# Fitting a nanobody to a tick lipocalin

This site on a lipocalin from the tick Rhipicephalus poses a problem of mixed chemistry. Nonpolar side chains lie among arginines, lysines and exposed backbone groups, spread over loops, strands and a short helix. A binder has to cover the greasy parts without burying polar groups that then lack a partner.

Target sequence: MGDKWLYYILLLSVCYSMVDCLPTLIRKTYDIQKFVWTKSLIWTYNTTRRGHEICKVDKMKYINHTTIIYHHYAFKQYGTKVAYTVVGQFYNDRKDLMVARVPGYKIKEELIYYNHERKCAVIRVTTPFIGGFQTFDLRVWDSHLKLGPAPECVRKFSKKEKNGHVIYSERCRHIHESKQQMPSPLQQKQQG

Starting nanobody (VHH): QVQLVESGGGMVQPGGSLRLSCAASGFTDDTIYMSWVRRAPGKGPEWVSYIIVDTGSTDYADSVKGRFTISRDNAKNTLYLQMNSLKPEDTALYYCARGSLGYGGDPVNIWGQGTQVTVSS

Modelled complex:
Amino acid sequence: MGDKWLYYILLLSVCYSMVDCLPTLIRKTYDIQKFVWTKSLIWTYNTTRRGHEICKVDKMKYINHTTIIYHHYAFKQYGTKVAYTVVGQFYNDRKDLMVARVPGYKIKEELIYYNHERKCAVIRVTTPFIGGFQTFDLRVWDSHLKLGPAPECVRKFSKKEKNGHVIYSERCRHIHESKQQMPSPLQQKQQG
Amino acid sequence: QVQLVESGGGMVQPGGSLRLSCAASGFTDDTIYMSWVRRAPGKGPEWVSYIIVDTGSTDYADSVKGRFTISRDNAKNTLYLQMNSLKPEDTALYYCARGSLGYGGDPVNIWGQGTQVTVSS
Repeated sequence: MGDKWLYYILLLSVCYSMVDCLPTLIRKTYDIQKFVWTKSLIWTYNTTRRGHEICKVDKMKYINHTTIIYHHYAFKQYGTKVAYTVVGQFYNDRKDLMVARVPGYKIKEELIYYNHERKCAVIRVTTPFIGGFQTFDLRVWDSHLKLGPAPECVRKFSKKEKNGHVIYSERCRHIHESKQQMPSPLQQKQQG
Repeated sequence: QVQLVESGGGMVQPGGSLRLSCAASGFTDDTIYMSWVRRAPGKGPEWVSYIIVDTGSTDYADSVKGRFTISRDNAKNTLYLQMNSLKPEDTALYYCARGSLGYGGDPVNIWGQGTQVTVSS
């Protein structure tokens, strides 16, 4: 307890030049809860992550002030559909941060940029098992995909990494659906 | 349905080049991606590259990046793999694969029979 006060004094002394610290202090801090608090599907449209998944989409199942639960769906390049539950935690002292528990490990997701009108965002994703390996995603709400990602979201994403690539396709749209047994040719279609 | 027929394999010396082709026939309007997957003797399948059909977006395994190029001719429904600077470890049976989603979001995967690539002196 007593050492925290000296720590804050030391941090303030390092920031001696008000001009050098001013841009950091006045930068907009985005709220990741505002981005993920939706019944709309959220697509990963672009990513800098190599060779792993395409058609990546998240469907929120439950959310409150501390926790989100969502289903993650993707199509792997072998043609296998992956579907799993993700539990994310929010932090009052870091509104731009969500820590997501996926099978086997935790990832850190940081909201770098959010366009509220166009419902798109740039997310920095940090995975722990490669010494904090970082990638960037451009994510967009399904309800706002008609015109594609907003140009400003694309520009902010490209500033972080020039080697991103598109993993979204309009043909991905059904990946989030529950598995259905295909009727045999001799059976009537119960859903249609 | 969709059928895939690979061609263009053969024997080549290290440092050589080959171009694989994969002709797709049948209904392809629901195709999400096409890819190349290879299987070396005594090993499991290894993903090589993919292309997302409607966007043209591509990616490659690290072991082939810079040496191999995936491309697709939309008019001919033909997938290509240009393989340059071939190495003995590239020796494998190369499969063309195509992925789509069926009813209820179930994956539908179609594979060709494969074409053999052998790199040896």

All structures and binding outcomes here are computed predictions, not laboratory measurements. Residues are numbered sequentially along each chain, not by an antibody scheme. Every swap is in the nanobody, and each variant is compared with the parent, meaning the best design up to that point.

## 1. I52T

With I52T in CDR2, predicted affinity falls. Ile52 rests against the target's Ile54 and Ile167, forming a small aliphatic cluster. The variant cannot be placed reliably on the target, so its contacts are unknown, but threonine probably fills less of that space and brings a hydroxyl into nonpolar surroundings.

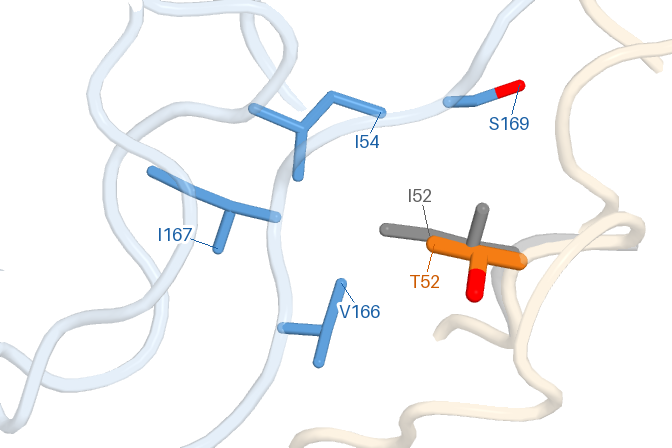
I52T overlaid on the parent's pose, with the old side chain gray, the new one orange, and target residues Ile54, Val166, Ile167 and Ser169 blue. In every panel, a dashed line is a polar contact in that particular model; some don't hold up in repeat predictions, and the text doesn't count them.

## 2. Y103S

Y103S in CDR3 increases predicted affinity, and this variant becomes the parent. Tyr103 lies against the target's Met182, whereas the much smaller serine makes no lasting contact. The contacts do not explain the gain, though they suggest that touching Met182 is dispensable.

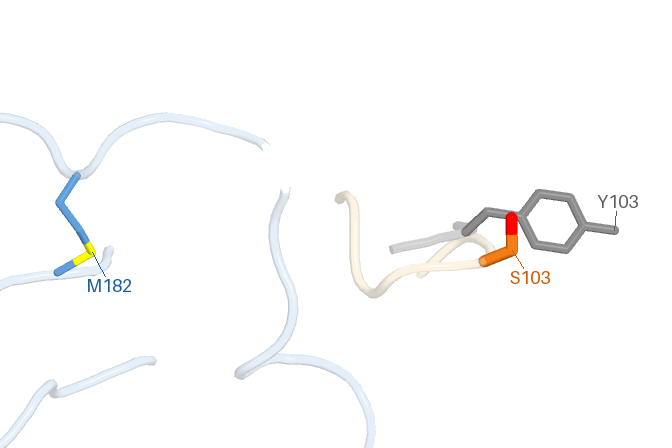
Y103S beside the target's Met182.

## 3. Y33F

Y33F removes a hydroxyl from CDR1, and predicted affinity rises, so the swap is kept. Tyr33 touches the target's Ile54 and hydrogen-bonds to the backbone of Gly79. Phe33 gives up that bond and settles against Ile54, Phe75 and Gly79.

Elsewhere in the binder, Ser35 gains a hydrogen bond to the backbone of the target's Gln77, and Tyr50 comes into contact with the same glutamine. The plain ring may allow a closer fit that is worth more than the original bond.

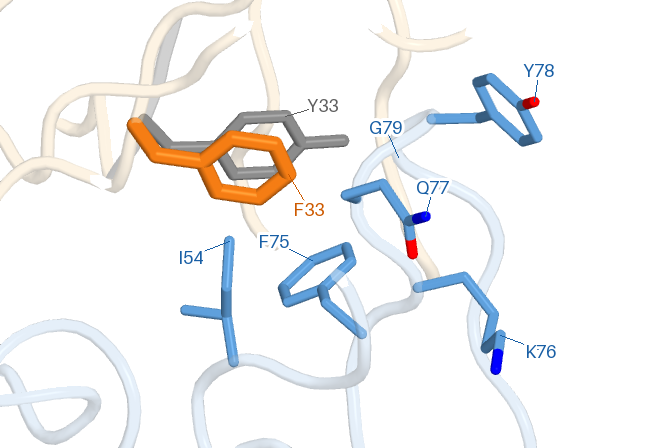
Y33F with target residues Ile54, Phe75, Gln77 and Gly79.

## 4. F33N

Changing the same position again with F33N makes predicted affinity fall sharply. No dependable pose emerges, and a short amide is unlikely to reproduce the ring's contacts with the target's Ile54, Phe75 and Gly79. Since tyrosine and phenylalanine both fare much better, broad nonpolar surface seems to be what matters here.

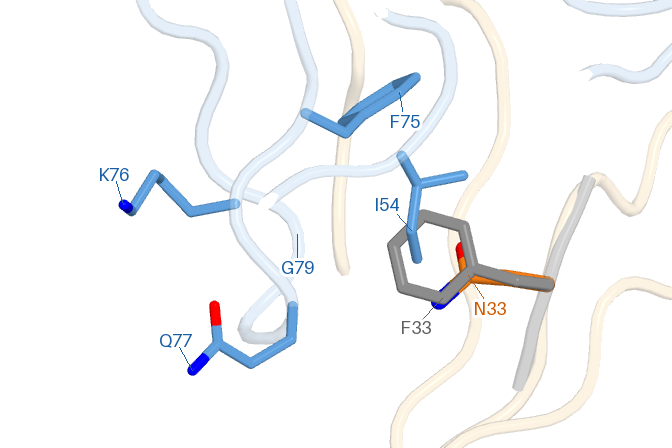
F33N overlaid on the parent's pose, near the target's Ile54, Phe75 and Gly79.

## 5. I32Y

I32Y, next door in CDR1, causes a large decrease in predicted affinity. Ile32 nestles among the target's Cys55, Phe75, Arg171 and Cys172, where loop, strand and helix meet. The variant's binding geometry is uncertain, but a long, rigid ring with a polar tip probably does not fit a space that suits compact isoleucine.

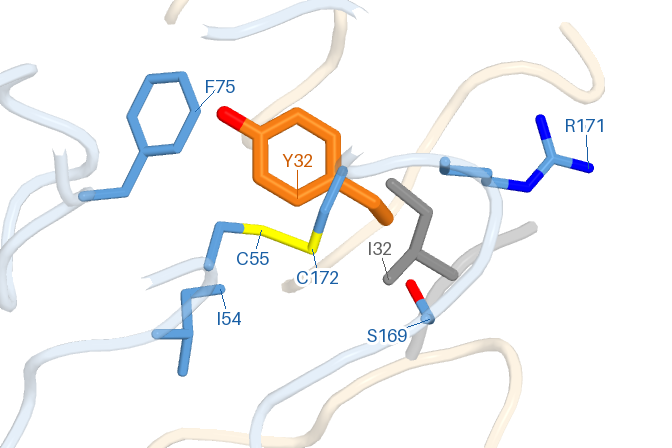
I32Y among target residues Cys55, Phe75, Arg171 and Cys172.

## 6. Y50Q

After Y50Q in CDR2, predicted affinity falls steeply. Tyr50 does two jobs, leaning on the target's Ile54 and Gln77 while hydrogen-bonding to His165. Glutamine can also form hydrogen bonds, but the variant has no trustworthy placement. Loss of the ring's packing surface is a likely cause.

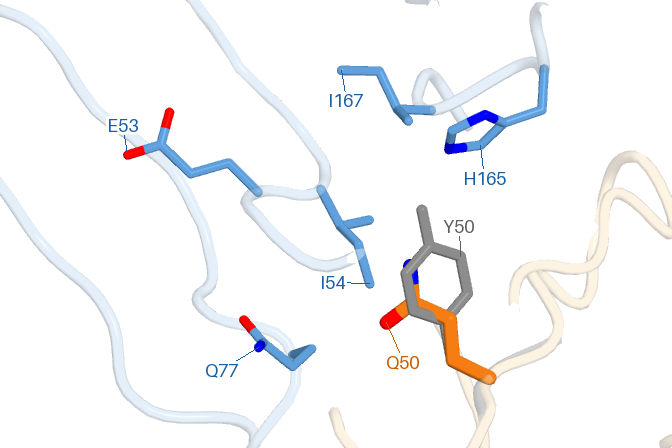
Y50Q superimposed on the parent's pose, with the target's Ile54, Gln77 and His165.

## 7. Y50I

Y50I decreases predicted affinity, though less severely than glutamine does. Ile50 still reaches the target's Ile54 but loses Gln77 and the bond to His165. The binder's Ser35 also loses its bond to the Gln77 backbone. A hydrophobic side chain apparently does part of tyrosine's work, while the rest needs its reach and hydroxyl.

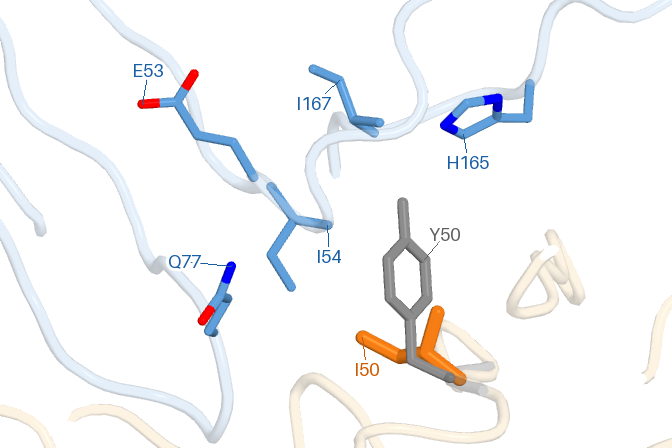
Y50I near target residues Ile54, Gln77 and His165.

## 8. D59E

D59E lengthens a CDR2 acid by one methylene, and predicted affinity falls. Asp59 contacts the target's Arg50 and His165 and hydrogen-bonds to the Gly51 backbone. Glu59 keeps only His165, and a bond from the backbone of the binder's Pro45 to the target's Tyr78 also disappears. The charge is unchanged, which points to geometry as the problem.

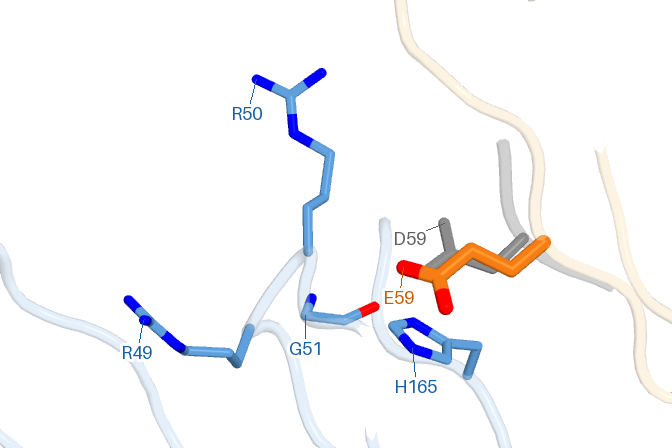
D59E with the target's Arg50, Gly51 and His165.

## 9. Y50D

With Y50D, predicted affinity decreases greatly and no convincing complex is modelled. Aspartate seems too short to replace tyrosine's contacts with the target's Ile54, Gln77 and His165, and burying a charge beside isoleucine should be costly. This fits the order at this position: tyrosine first, isoleucine next, and the polar replacements far behind.

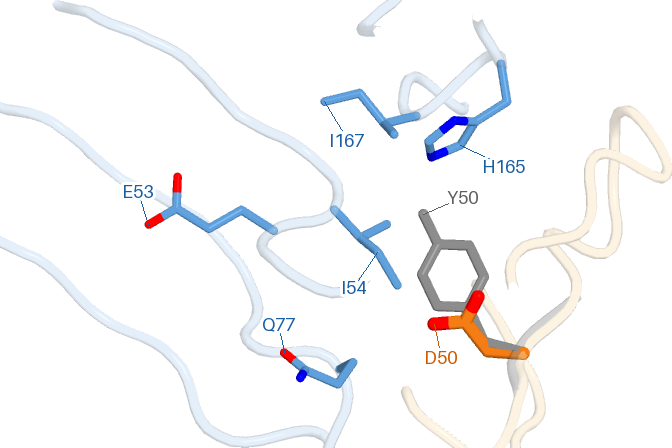
Y50D laid over the parent's pose, beside target residues Ile54, Gln77 and His165.

## 10. T58L/D59P

The CDR2 pair T58L/D59P brings a large fall in predicted affinity. In the parent, Thr58 only grazes the target's His165, while Asp59 engages Arg50, Gly51 and His165. The new contacts cannot be assigned reliably. Proline removes the carboxylate and may distort the local backbone, but neither swap is tested alone, so the blame cannot be divided.

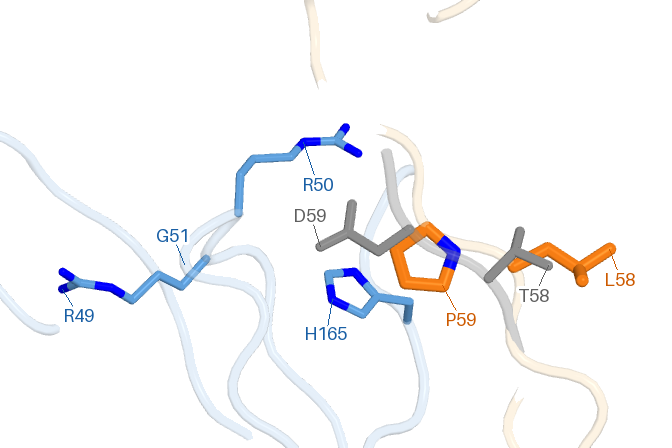
T58L/D59P near the target's Arg50, Gly51 and His165.

## 11. T55I

When T55I makes CDR2 more hydrophobic, predicted affinity decreases. Thr55 brushes the target's Val166 and Tyr168, and isoleucine makes firmer contact with Val166. The binder's Leu101 also picks up the target's His174, but the binder's Asp54 stops packing against Ser169 of the target. The added contacts may come at the price of a better-seated loop.

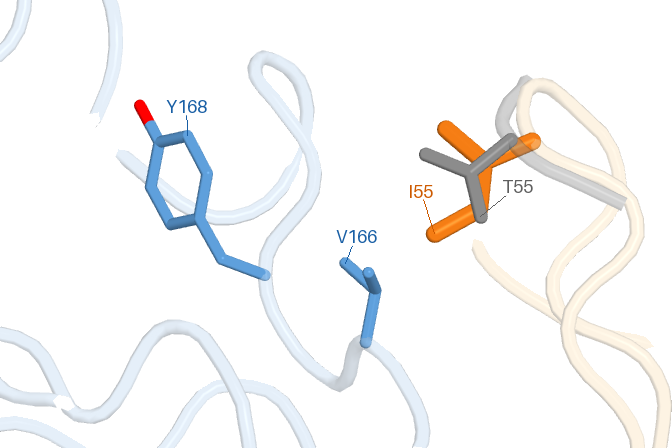
T55I beside target residues Val166 and Tyr168.

## 12. T58Y/P107Q

T58Y/P107Q alters CDR2 and CDR3 together, and predicted affinity rises. Both swaps pass into the new parent. Tyr58, like threonine before it, hardly reaches the target's His165. Gln107 preserves proline's contacts with the target's Phe75 and Lys81, adds Thr80, and hydrogen-bonds to the Lys81 backbone.

A flexible amide is a natural partner for exposed strand backbone. That makes position 107 the likelier source of the gain, although this variant alone cannot establish it.

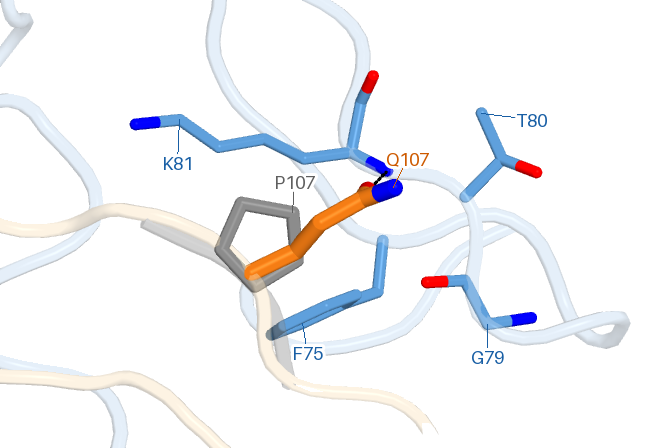
P107Q with the target's Phe75, Gly79, Thr80 and Lys81.

## 13. S57Q/D106S

With S57Q/D106S, predicted affinity falls a long way. In CDR2, Ser57 touches the target's Val166 and bonds to its backbone, whereas Gln57 touches without bonding. In CDR3, Asp106 has only a glancing contact with the target's Lys179, and Ser106 has no consistent partner.

The binder's Tyr50 also loses its hold on the target's Gln77 and His165, and framework Asp62 loses a salt bridge to the target's Arg50. The larger glutamine might displace CDR2, but removing an acid near a lysine could contribute too.

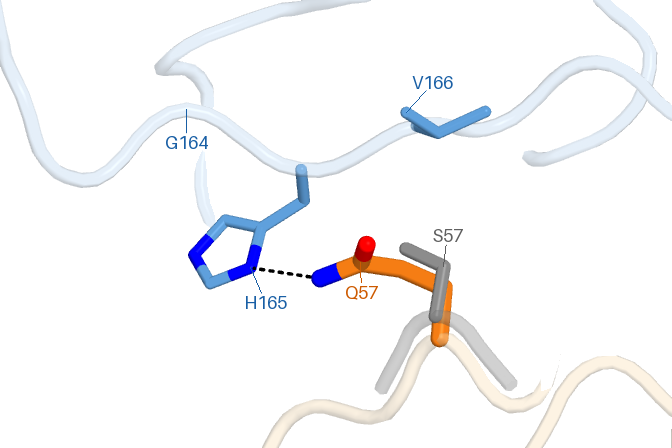
S57Q near target residues Gly164, His165 and Val166.

## 14. Y58T

The reversion Y58T leaves predicted affinity about the same, so the parent keeps Tyr58. Either residue only skims the target's His165, with threonine also brushing Arg50. The binder's Asp62 and Lys65 lose their contacts with that arginine at no evident cost. Because Gln107 is still present, this comparison assigns the gain in variant 12 mainly to P107Q.

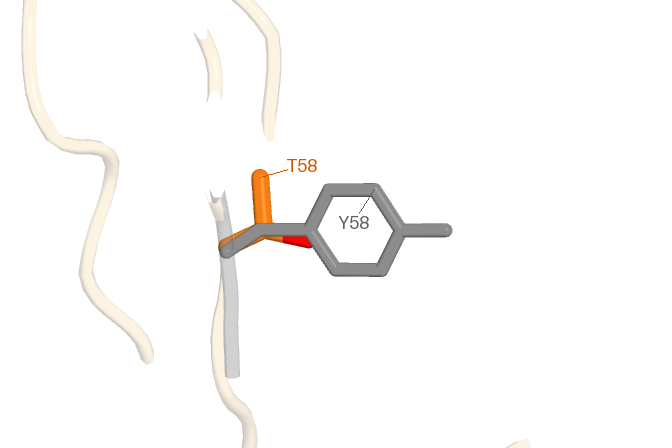
Y58T, with no target residue near enough to be drawn.

## 15. S57G/D59L

For S57G/D59L in CDR2, predicted affinity holds roughly level, and the parent stays. Gly57 loses serine's bond to the target's Val166. Leu59 still lies against the target's Arg50 and His165, but without aspartate's salt bridge or its bond to Gly51.

Other contacts shift. The binder's Phe33, Trp47 and Ile52 gain the target's Gln77, His52 and Ser169, respectively, while its Ile32, Phe33 and Ser35 lose Cys55, Gly79 and the Gln77 bond. New packing may offset the lost polar interactions, so an acid at position 59 is not essential, at least alongside Gly57.

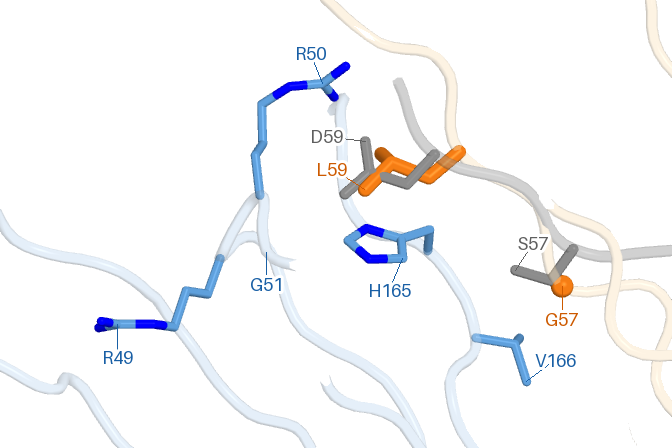
S57G/D59L with the target's Arg50, Gly51, His165 and Val166.

## 16. I32E/D59E

I32E/D59E decreases predicted affinity drastically and leaves the binding mode unresolved. Glu32 would put a charge where isoleucine meets the target's Cys55, Phe75, Arg171 and Cys172, and the arginine may not repay the cost of burying it. D59E, facing the target's Arg50 loop, is already unfavorable alone in an earlier parent, so both swaps plausibly contribute.

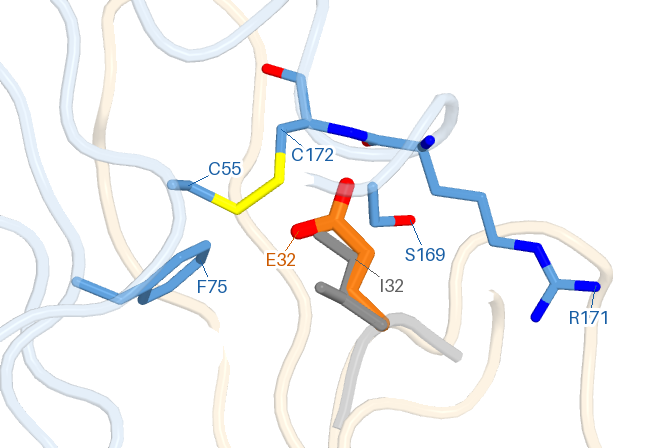
I32E overlaid on the parent's pose, among target residues Cys55, Phe75, Arg171 and Cys172.

## 17. Y50N/T55V

With Y50N/T55V in CDR2, predicted affinity falls heavily, and no reliable pose is found. Asn50 removes the ring that engages the target's Ile54, Gln77 and His165, while Val55 replaces a threonine in light contact with Val166 and Tyr168. The other polar swaps at position 50 make asparagine the main suspect, though T55I suggests valine could also carry a cost.

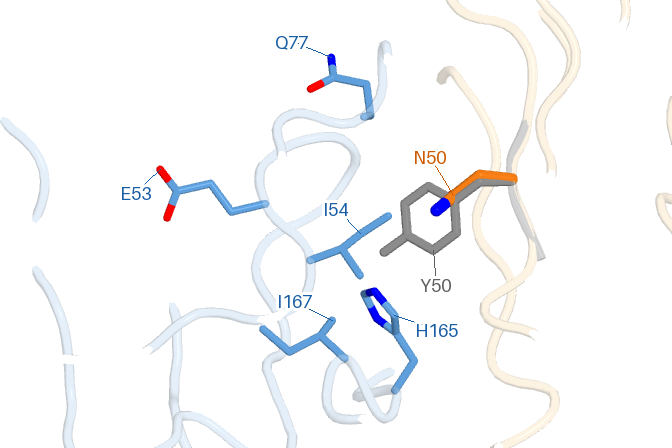
Y50N superimposed on the parent's pose, near the target's Ile54, Gln77 and His165.

## The resulting design

The best design overall is variant 12, which carries Y33F/T58Y/Y103S/P107Q. Its predicted affinity is far higher than that of the starting nanobody, and its interface is modelled with moderate confidence.

Final sequence: QVQLVESGGGMVQPGGSLRLSCAASGFTDDTIFMSWVRRAPGKGPEWVSYIIVDTGSYDYADSVKGRFTISRDNAKNTLYLQMNSLKPEDTALYYCARGSLGSGGDQVNIWGQGTQVTVSS

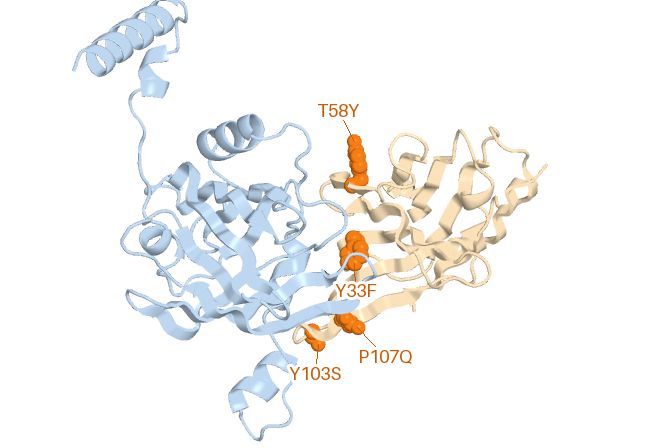
The whole final complex, with the target pale blue, the binder pale orange and side chains that differ from the start as orange spheres.

## What this target wants from a binder

The predictions favor a closely fitted nonpolar core around the target's Ile54 and Phe75. On the binder, that means compact isoleucines at positions 32 and 52, phenylalanine at 33, and tyrosine at 50, where the ring packs and the hydroxyl can reach the target's His165.

Around this core, they favor side chains that can bond to target backbone: Gln107 to Lys81, Ser57 to Val166 and Asp59 to Gly51. The last two are negotiable, since glycine and leucine together do about as well. Binder position 58 accepts threonine or tyrosine, threonine beats isoleucine at 55, and serine beats tyrosine at 103.

The changes predicted to weaken binding are chiefly polar or charged replacements in the core, extra bulk at position 32 and a longer acid at 59. Proline at 59 and glutamine at 57 also deserve caution, although each appears only alongside another swap.